Designing an antibody Fv against an archaeal ArsR family regulator

How does an antibody hold a surface that mixes long, positively charged side chains with aromatic rings and small hydrophobic patches? Charged groups need partners to repay the cost of leaving water, while nonpolar ones need a close fit. That is the problem posed by this site on an ArsR family transcriptional regulator from Euryarchaeota, whose sequence here may cover just one domain.

Target: MKKETIDLFFSTKTLQIFLKMDEEDYVANIRHKVGCMYSYTTAKMRAFEKLGLVTSERKGRVVWYKLTDRGRVLREKLKDLVEG

Starting Fv: VH: QVQLQESGPGLVKPSETLSLTCTVSGGSISSSNVEWGWIRQPPGKGLEWIGSIDGSGFTPYNPSLKSRVTISVDTSKNQFSLKMNSMTAADTAVYYCARAEILDVDDDPDNVLFPVDYWGQGTLVTVSS VL: QSALTQPPSVSGAPGQRVAISCTGSSADIGYGDYVHWYQQLPRTAPKLLIYGNDNRPSGVPDRFSGSQSGTSASLVITGLQPEDEADYFCQSDDRLNLAVVFGTGTKVTVL

Modelled complex:
């Protein structure tokens, strides 16, 4: 596992953002579900995209983020770790 | 120097469909950094967004109007249009077509502004029997 | 969709300062949603006055300024002039509900 990926997920809020996003979601909805700042959530979604865990596309007035196959696999592993 | 001009009927009967067209001059309707919209204002009252359309054809609508509104583009005529079904007296208003410029803040794709930088002159639509 | 709340009217003598507030129950003004302001002179279309809370488009006098603090945005007119008598509307993108929301409007009267 890359150091950048490890460093990113040592935050409880980062885990909550990644675990609570829908398959396809937008920042305003994610931050509302997690209870964190808009800019913080945006920064984390951008970091996930750099790591290949999500992709993004502007649809209308907002940017939509969608889990990649790698993102789904990592999310299932993180769910197992957190719950176990 | 972009100019917007509404055209369409000033009088519509209850239950009928309103059809308005906005003609764009001094700029292209296919521009990728703008969004085209419809906004209305009942006499003596405030502004209400109806919906928008962007260069990719995505059409967000006001949730309270969504079931009876359609916005479309005719690129060959440099026009966009509003159709609103089932008109009632509550729909009597001045209807504006509008352009919003898409502006990045700090090169952040999630931090984008949509100020309305051009308005048409407005056209009064009265719904009366 | 809830409109953003503005005072219905404000007034001032020429040369004075007036301020217009804009607050919203459904908009996240304090959480990163930006506010734009429009001036509507009598019997005319609105025109953009301030965008992104505090940016003035070219051609707008510097006596108009905008700001955001907490969950509220504000438009300030200093050095009030007779031609500033108009209706003023704020607007925000309600990114949570994927909608555009305008304020209820404020009539500025110059005494």
């Amino acid at each position: 596992m890359k150091k950048e990926t490890i460093d990113l997920f040592f935050s409880t809020k980062t885990l909550q953002i990644f675990l609570k996003m829908d398959e396809e979601d937008y920042v305003a909805n994610i931050r509302h579900k997690v209870g964190c700042m808009y800019s913080y959530t945006t920064a984390k979604m951008r970091a996930f995209e750099k790591l290949g865990l999500v992709t993004s596309e502007r649809k209308g007035r907002v940017v939509w983020y969608k889990l990649t196959d790698r993102g789904r696999v990592l999310r299932e592993k993180l769910k197992d770790l957190v719950e176990g | 120097q972009v100019q917007l001009q509404e055209s369409g009927p000033g009088l519509v009967k209850p239950s009928e469909t309103l059809s308005l067209t906005c003609t764009v001059s001094g700029g292209s309707i296919s521009s990728s950094n703008v969004e085209w919209g419809w906004i209305r204002q009942p006499p003596g009252k405030g502004l209400e967004w109806i919906g928008s359309i962007d260069g990719s054809g995505f059409t967000p609508y006001n949730p309270s109007l969504k079931s009876r509104v359609t916005i479309s583009v005719d690129t060959s005529k440099n026009q966009f249009s509003l159709k609103m079904n089932s008109m009632t007296a509550a729909d009597t208003a001045v209807y504006y077509c509008a352009r919003a410029e898409i502006l990045d803040v700090d090169d952040d794709p999630d931090n984008v502004l949509f100020p309305v930088d051009y308005w048409g002159q407005g056209t009064l639509v009265t719904v009366s029997s | 969709q809830s409109a953003l709340t503005q005072p219905p009217s404000v007034s001032g003598a020429p040369g004075q300062r007036v301020a217009i507030s804009c607050t919203g129950s459904s908009a996240d003004i304090g959480y990163g949603d930006y506010v734009h302001w429009y001036q509507q002179l009598p019997r005319t279309a609105p025109k953009l006055l301030i965008y992104g809370n505090d940016n003035r488009p070219s051609g707008v006098p510097d006596r108009f300024s905008g700001s955001q603090s907490g969950t509220s945005a504000s438009l300030v007119i200093t050095g009030l002039q007779p031609e500033d008598e108009a209706d003023y509307f704020c607007q925000s993108d309600d990114r949570l509900n994927l909608a555009v929301v305008f304020g209820t409007g404020t009539k500025v009267t110059v005494l």

Every structure and effect on binding described here comes from computation, and none is measured. Binder residues are marked HC (heavy chain) or LC (light chain) and numbered sequentially along each chain, without an antibody numbering scheme. Unmarked residues belong to the target. Each candidate is built from, and compared with, the best design so far, called the incumbent.

1. What happens to predicted affinity when HC D110F + HC F114G + LC D28Q + LC V100A is introduced? In CDR-H3, HC D110 rests against T42, V63 and Y65 and hydrogen-bonds to Y65. HC F114 and LC V100 both lie against R61, while LC D28 has no steady contact. Predicted affinity falls sharply, and the starting design remains the incumbent. No reliable complex emerges. Losing a hydrogen bond while trimming the side chains around R61 is a plausible cause, but the edits cannot be judged separately.

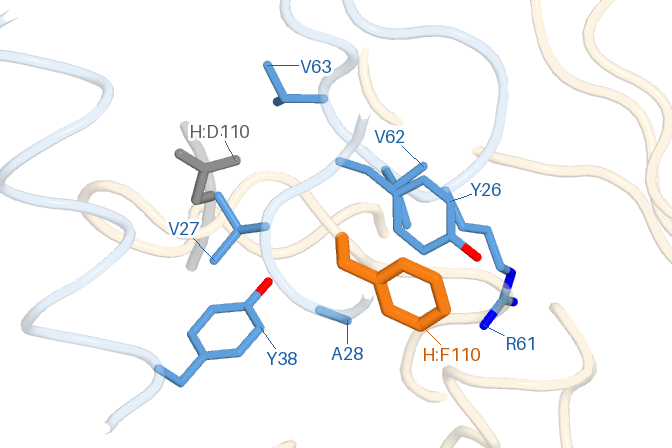
HC D110F, overlaid on the earlier pose near Y38, V62 and V63, with the old side chain gray, the new one orange and target residues blue. In every panel, a dashed line is a polar contact in that particular model; the description keeps to bonds found in a majority of the models.

2. Would HC D54S + HC D110E tighten or loosen the modelled grip? HC D54, in CDR-H2, only grazes G60, and HC D110 has its hydrogen bond to Y65. The pair is predicted to tighten it, and both edits carry forward. HC S54 makes no steady contact, while HC E110 meets V27 and V63 and hydrogen-bonds to Y38. Glutamate keeps the charge and adds a methylene of reach, which may suit this tyrosine-lined patch, though the serine could also contribute.

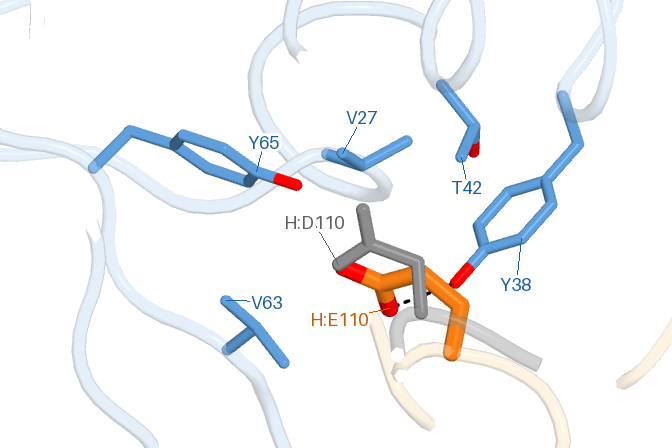
HC D110E among V27, Y38, T42, V63 and Y65.

3. Is the LC L96H candidate a better predicted binder than the incumbent? LC L96, in CDR-L3, sits against N29 and H32, and its backbone hydrogen-bonds to Y26. No, it is predicted to bind worse and is dropped. Histidine retains the backbone bond and the H32 contact but loses N29, while HC E110 gains a hydrogen bond to Y65. A flat, polar ring probably fits this helix surface less well than a branched aliphatic side chain.

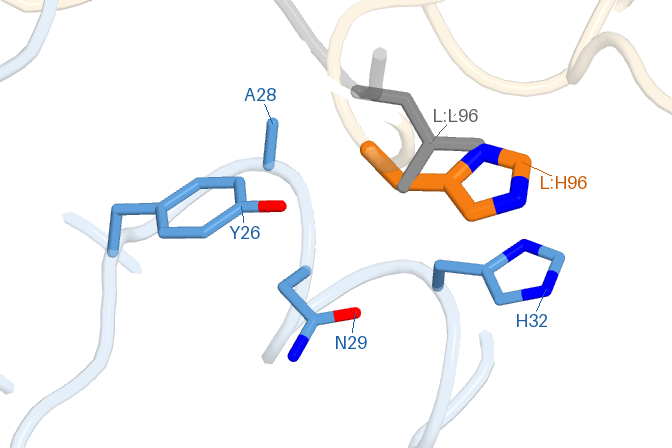
LC L96H beside Y26, A28, N29 and H32.

4. Does HC E110M + LC R95Y impair predicted binding? HC E110 touches V27 and V63, LC R95 touches Y38 and V62, and each hydrogen-bonds to Y38. Yes, predicted binding is severely impaired, so the incumbent stays. The candidate has no dependable bound arrangement. Methionine cannot match a carboxylate's hydrogen bonding, and tyrosine lacks arginine's flexible reach, so disturbing both partners of Y38 at once may be too costly.

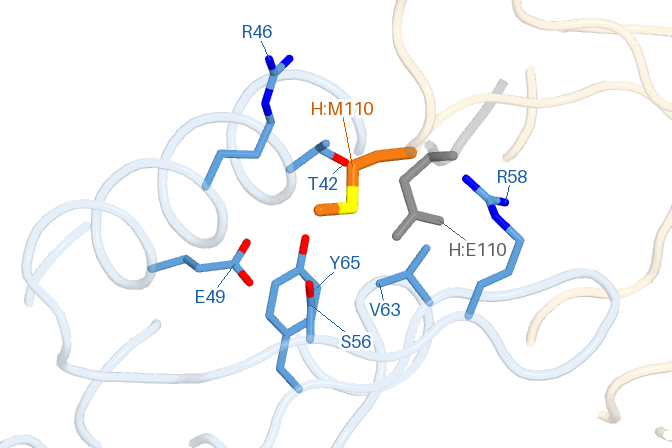
HC E110M, shown with target residues including T42, R46, V63 and Y65.

5. What is the expected binding outcome of HC E110W + HC V112E + LC L96Q? HC E110 bonds to Y38 beside V27 and V63, HC V112 leans on R58, and LC L96 meets Y26, N29 and H32. The prediction is a large reduction, and none of the edits is kept. No convincing complex forms to explain it. Tryptophan may crowd the glutamate's site, and the other edits put polar groups where nonpolar ones were packing.

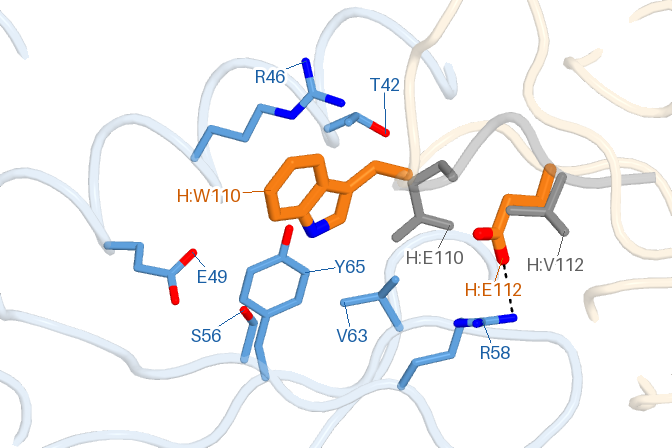
HC E110W + HC V112E, with T42, R46, R58, V63 and Y65 among the residues drawn.

6. How is HC D106N predicted to affect complex formation? HC D106 belongs to an acidic stretch of CDR-H3 and has no steady target contact. Complex formation is predicted to be favoured, and this candidate becomes the incumbent. The asparagine makes no steady contact either, but HC I102 now settles against R61 and HC D104 forms a salt bridge with R58. Removing a charge may ease repulsion within the loop and let its other residues sit better.

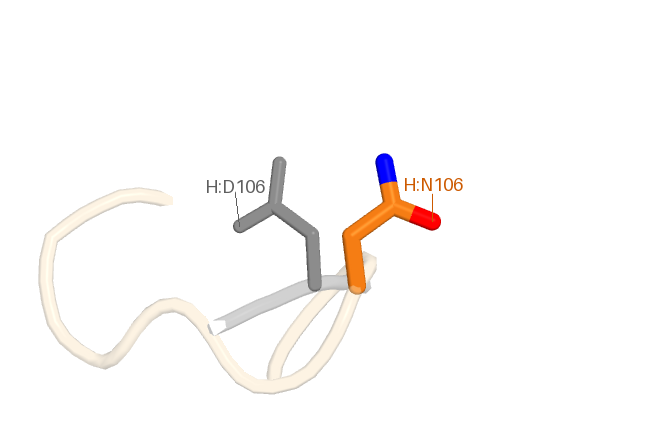
HC D106N, with no target residue near enough to draw.

7. What happens to computed affinity with HC S54L + HC D108I + HC E110D + HC F114R? HC S54 brushes K59 and G60, HC D108 forms a salt bridge with R46, HC E110 contacts V27, T42 and V63 and bonds to Y38, and HC F114 lies against R61. Computed affinity drops steeply, leaving the incumbent in place. The binding geometry becomes uncertain. Likely liabilities include removing the acid that pairs with R46 and placing a positive charge beside R61.

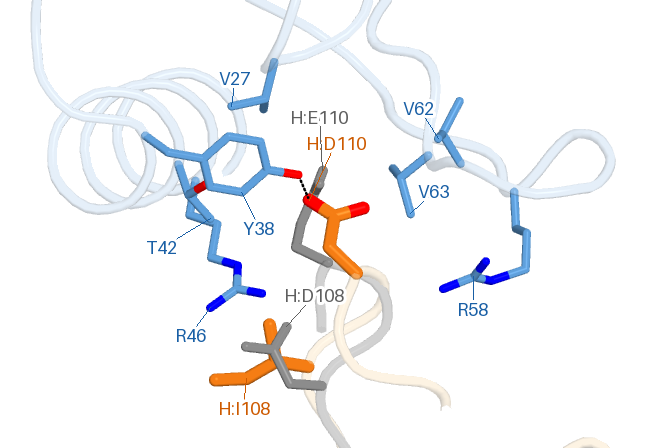
HC E110D + HC D108I near Y38, T42, R46, R58 and V63.

8. Would HC I102D + LC D93W tighten or loosen the predicted grip? HC I102 rests on G60 and R61, and LC D93 currently makes only a glancing contact with R61. The grip is predicted to loosen greatly, and the pair is discarded. No trustworthy pose results. An acid near arginine sounds attractive, but this one replaces a packing side chain, while the other edit swaps a nearby acid for a bulky ring. Either could disrupt the fit around R61.

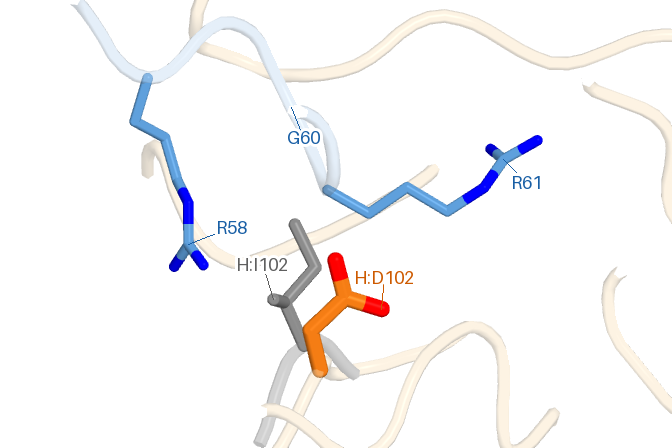
HC I102D, overlaid on the earlier pose beside R58, G60 and R61.

9. Suppose HC G55D + HC E101K + LC D54S + LC N97R is claimed to beat the incumbent. Does the prediction agree? These positions lie in CDR-H2, H3, L2 and L3 respectively, and none steadily touches the target. It agrees: the candidate is expected to bind better, and all its edits carry forward. The new residues also lack steady contacts, although HC E35 gains packing against R61. The contacts do little to explain the gain, which may arise from loop shape or charge distribution.

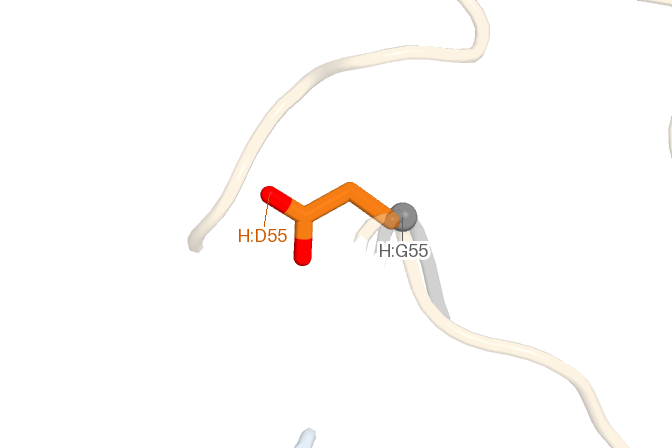
HC G55D, with no target residue within drawing range.

10. Does HC I102S + HC D104T + LC L96N + LC L98G impair modelled binding? HC I102 touches G60 and R61, HC D104 pairs with R58, and LC L96 meets Y26, N29 and H32. LC L98 nestles against Y26, V62 and W64, with a backbone hydrogen bond to R61. Yes, modelled binding suffers badly, and the incumbent stands. No well-defined complex remains, probably because the edits remove hydrophobic packing from both chains along with a salt bridge.

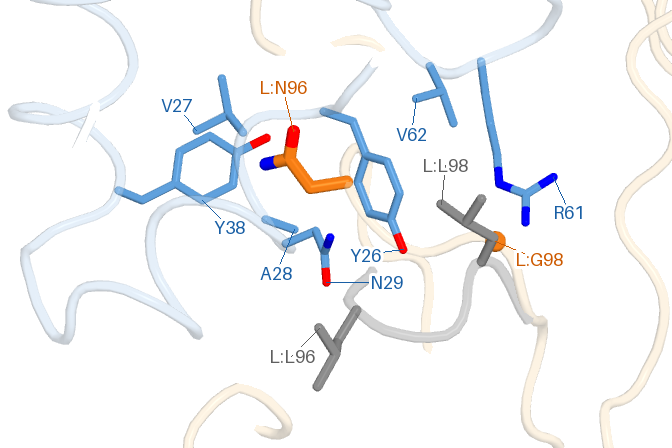
LC L96N + LC L98G, overlaid on the earlier pose near Y26, N29, R61 and V62.

11. What is the predicted binding outcome of HC S54A + HC S56T + HC E110F? Both serines skim K59 and G60, while HC E110 touches V27, T42 and V63 and bonds to Y38. A reduction is predicted, so the edits are left behind. The CDR-H2 replacements still only skim the target. HC F110 rests against V27 and Y38, without the hydrogen bond or the T42 and V63 contacts. Those losses are the likeliest explanation, though the phenylalanine is not tested alone.

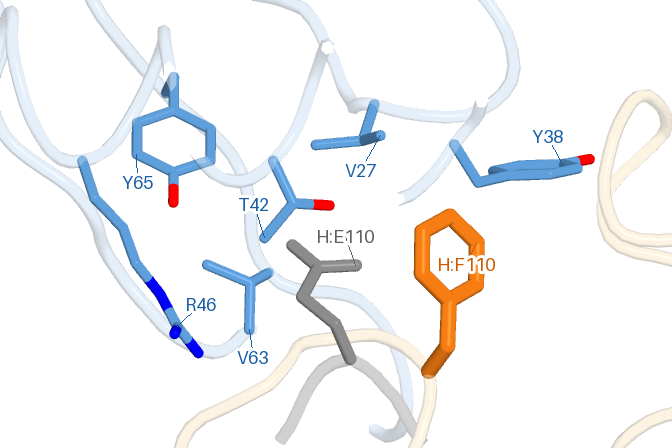
HC E110F among V27, Y38, T42, V63 and Y65.

12. How should HC P60T + LC D28W + LC L96F affect the modelled complex? HC P60 grazes R61, LC D28 has no steady contact, and LC L96 meets N29 and H32 while its backbone bonds to Y26. Complex formation is predicted to be disfavoured, and the incumbent is retained. LC F96 keeps those contacts and adds A28, HC T60 grazes G60, and LC W28 finds no steady partner. Packing shifts elsewhere, and HC E35 loses its G60 contact and its hydrogen bond to the R61 backbone. That loss may outweigh the added packing, but it cannot be traced to a single edit.

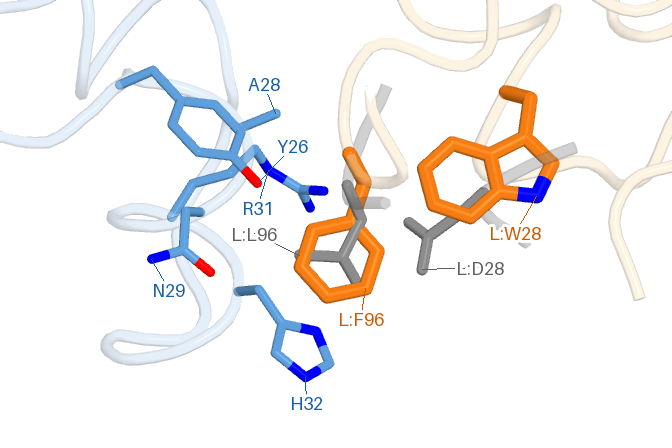
LC L96F + LC D28W near Y26, A28, N29, R31 and H32.

13. What happens to expected affinity with HC P60R + HC D104E + LC D28N + LC L98V? HC P60 lightly touches R61, HC D104 pairs with R58, and LC D28 has no steady partner. LC L98 contacts Y26, V62 and W64 and bonds to R61 through its backbone. Expected affinity falls a long way, and the candidate is set aside. With no reliable pose, the cause is uncertain. The new arginine may repel R61, and valine may be too short to replace leucine.

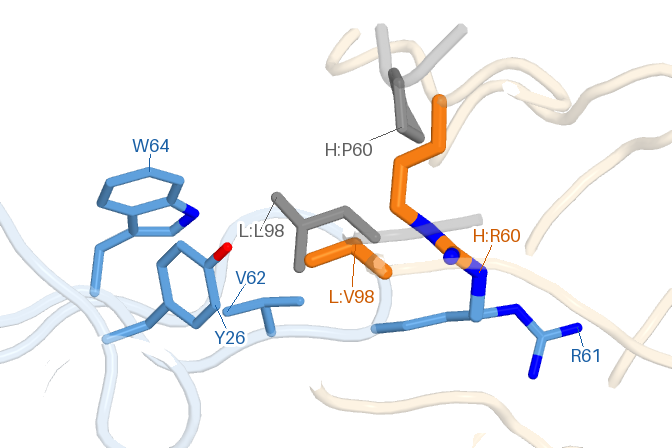
LC L98V + HC P60R near Y26, R61, V62 and W64.

14. Would HC P115F + LC G30D + LC G32S tighten or loosen the computed grip? The proline is in CDR-H3, the glycines are in CDR-L1, and none has a steady target contact. The edits are predicted to tighten it, and all carry forward. LC D30 forms a salt bridge with R31, while the other new residues make no steady contact. The new charge pair plausibly helps, though its contribution is not isolated. The gain comes despite LC R95 approaching the like-charged R31 and LC D93 losing a salt bridge with R61.

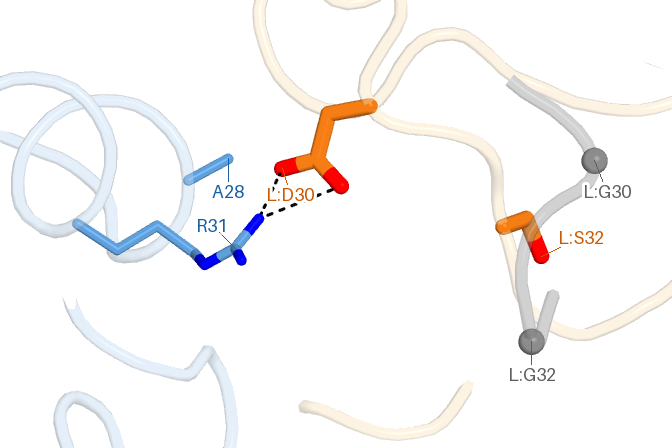
LC G30D + LC G32S near A28 and R31, with the old binder overlaid on the new pose.

15. Is the LC L98F candidate predicted to outdo the incumbent? LC L98 now lies against Y26 and V62, with its backbone bonded to R61. No, it is predicted to bind worse and is not adopted. Phenylalanine keeps these contacts and adds W64, and HC P109 gains a backbone hydrogen bond to R58. The contacts do not explain the decline, though the larger, rigid ring may fit with some strain.

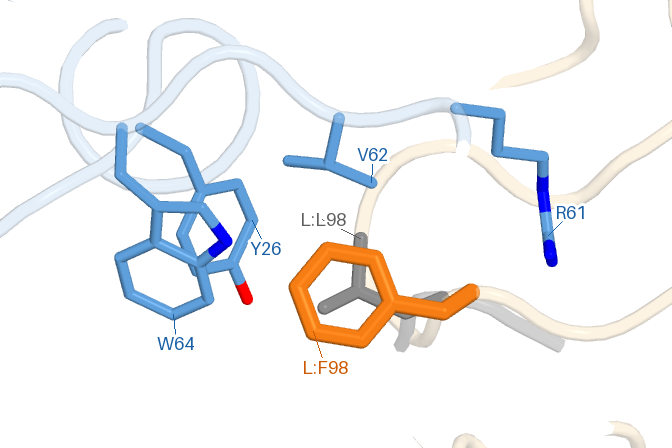
LC L98F beside Y26, R61, V62 and W64.

The best design overall is candidate 14, which has a confidently modelled interface and is predicted to bind far better than the starting Fv. It carries HC D54S + HC G55D + HC E101K + HC D106N + HC D110E + HC P115F + LC G30D + LC G32S + LC D54S + LC N97R.

Final Fv: VH: QVQLQESGPGLVKPSETLSLTCTVSGGSISSSNVEWGWIRQPPGKGLEWIGSISDSGFTPYNPSLKSRVTISVDTSKNQFSLKMNSMTAADTAVYYCARAKILDVNDDPENVLFFVDYWGQGTLVTVSS VL: QSALTQPPSVSGAPGQRVAISCTGSSADIDYSDYVHWYQQLPRTAPKLLIYGNSNRPSGVPDRFSGSQSGTSASLVITGLQPEDEADYFCQSDDRLRLAVVFGTGTKVTVL

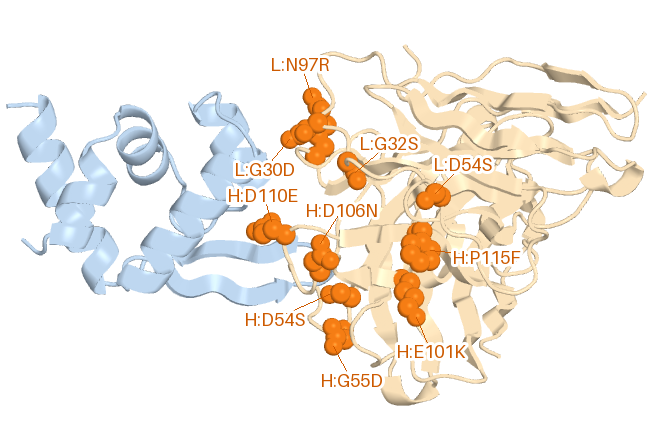
The whole final complex, with the target pale blue, the binder pale orange and side chains that differ from the start as orange spheres.

What does this target want from a binder? The predictions favour acids placed to meet its arginines: HC E35 at R61, HC D104 at R58, HC D108 at R46 and LC D30 at R31. They also favour glutamate at HC 110, where it hydrogen-bonds to Y38 and Y65. Nonpolar side chains complete the fit, with HC I102 and HC F114 against R61, HC F58 against K59 and V62, and HC P109 against V63. LC R95 adds packing against Y38.

The clearest evidence comes from single edits. These favour leucine over histidine at LC 96, leucine over phenylalanine at LC 98, and neutral asparagine over aspartate at HC 106, which makes no steady contact itself. The predictions discourage rings in place of those leucines and, less directly, hydrophobic replacements at HC 110 or combinations that strip away the packing around R61. Added bulk and extra contacts do not by themselves improve predicted binding.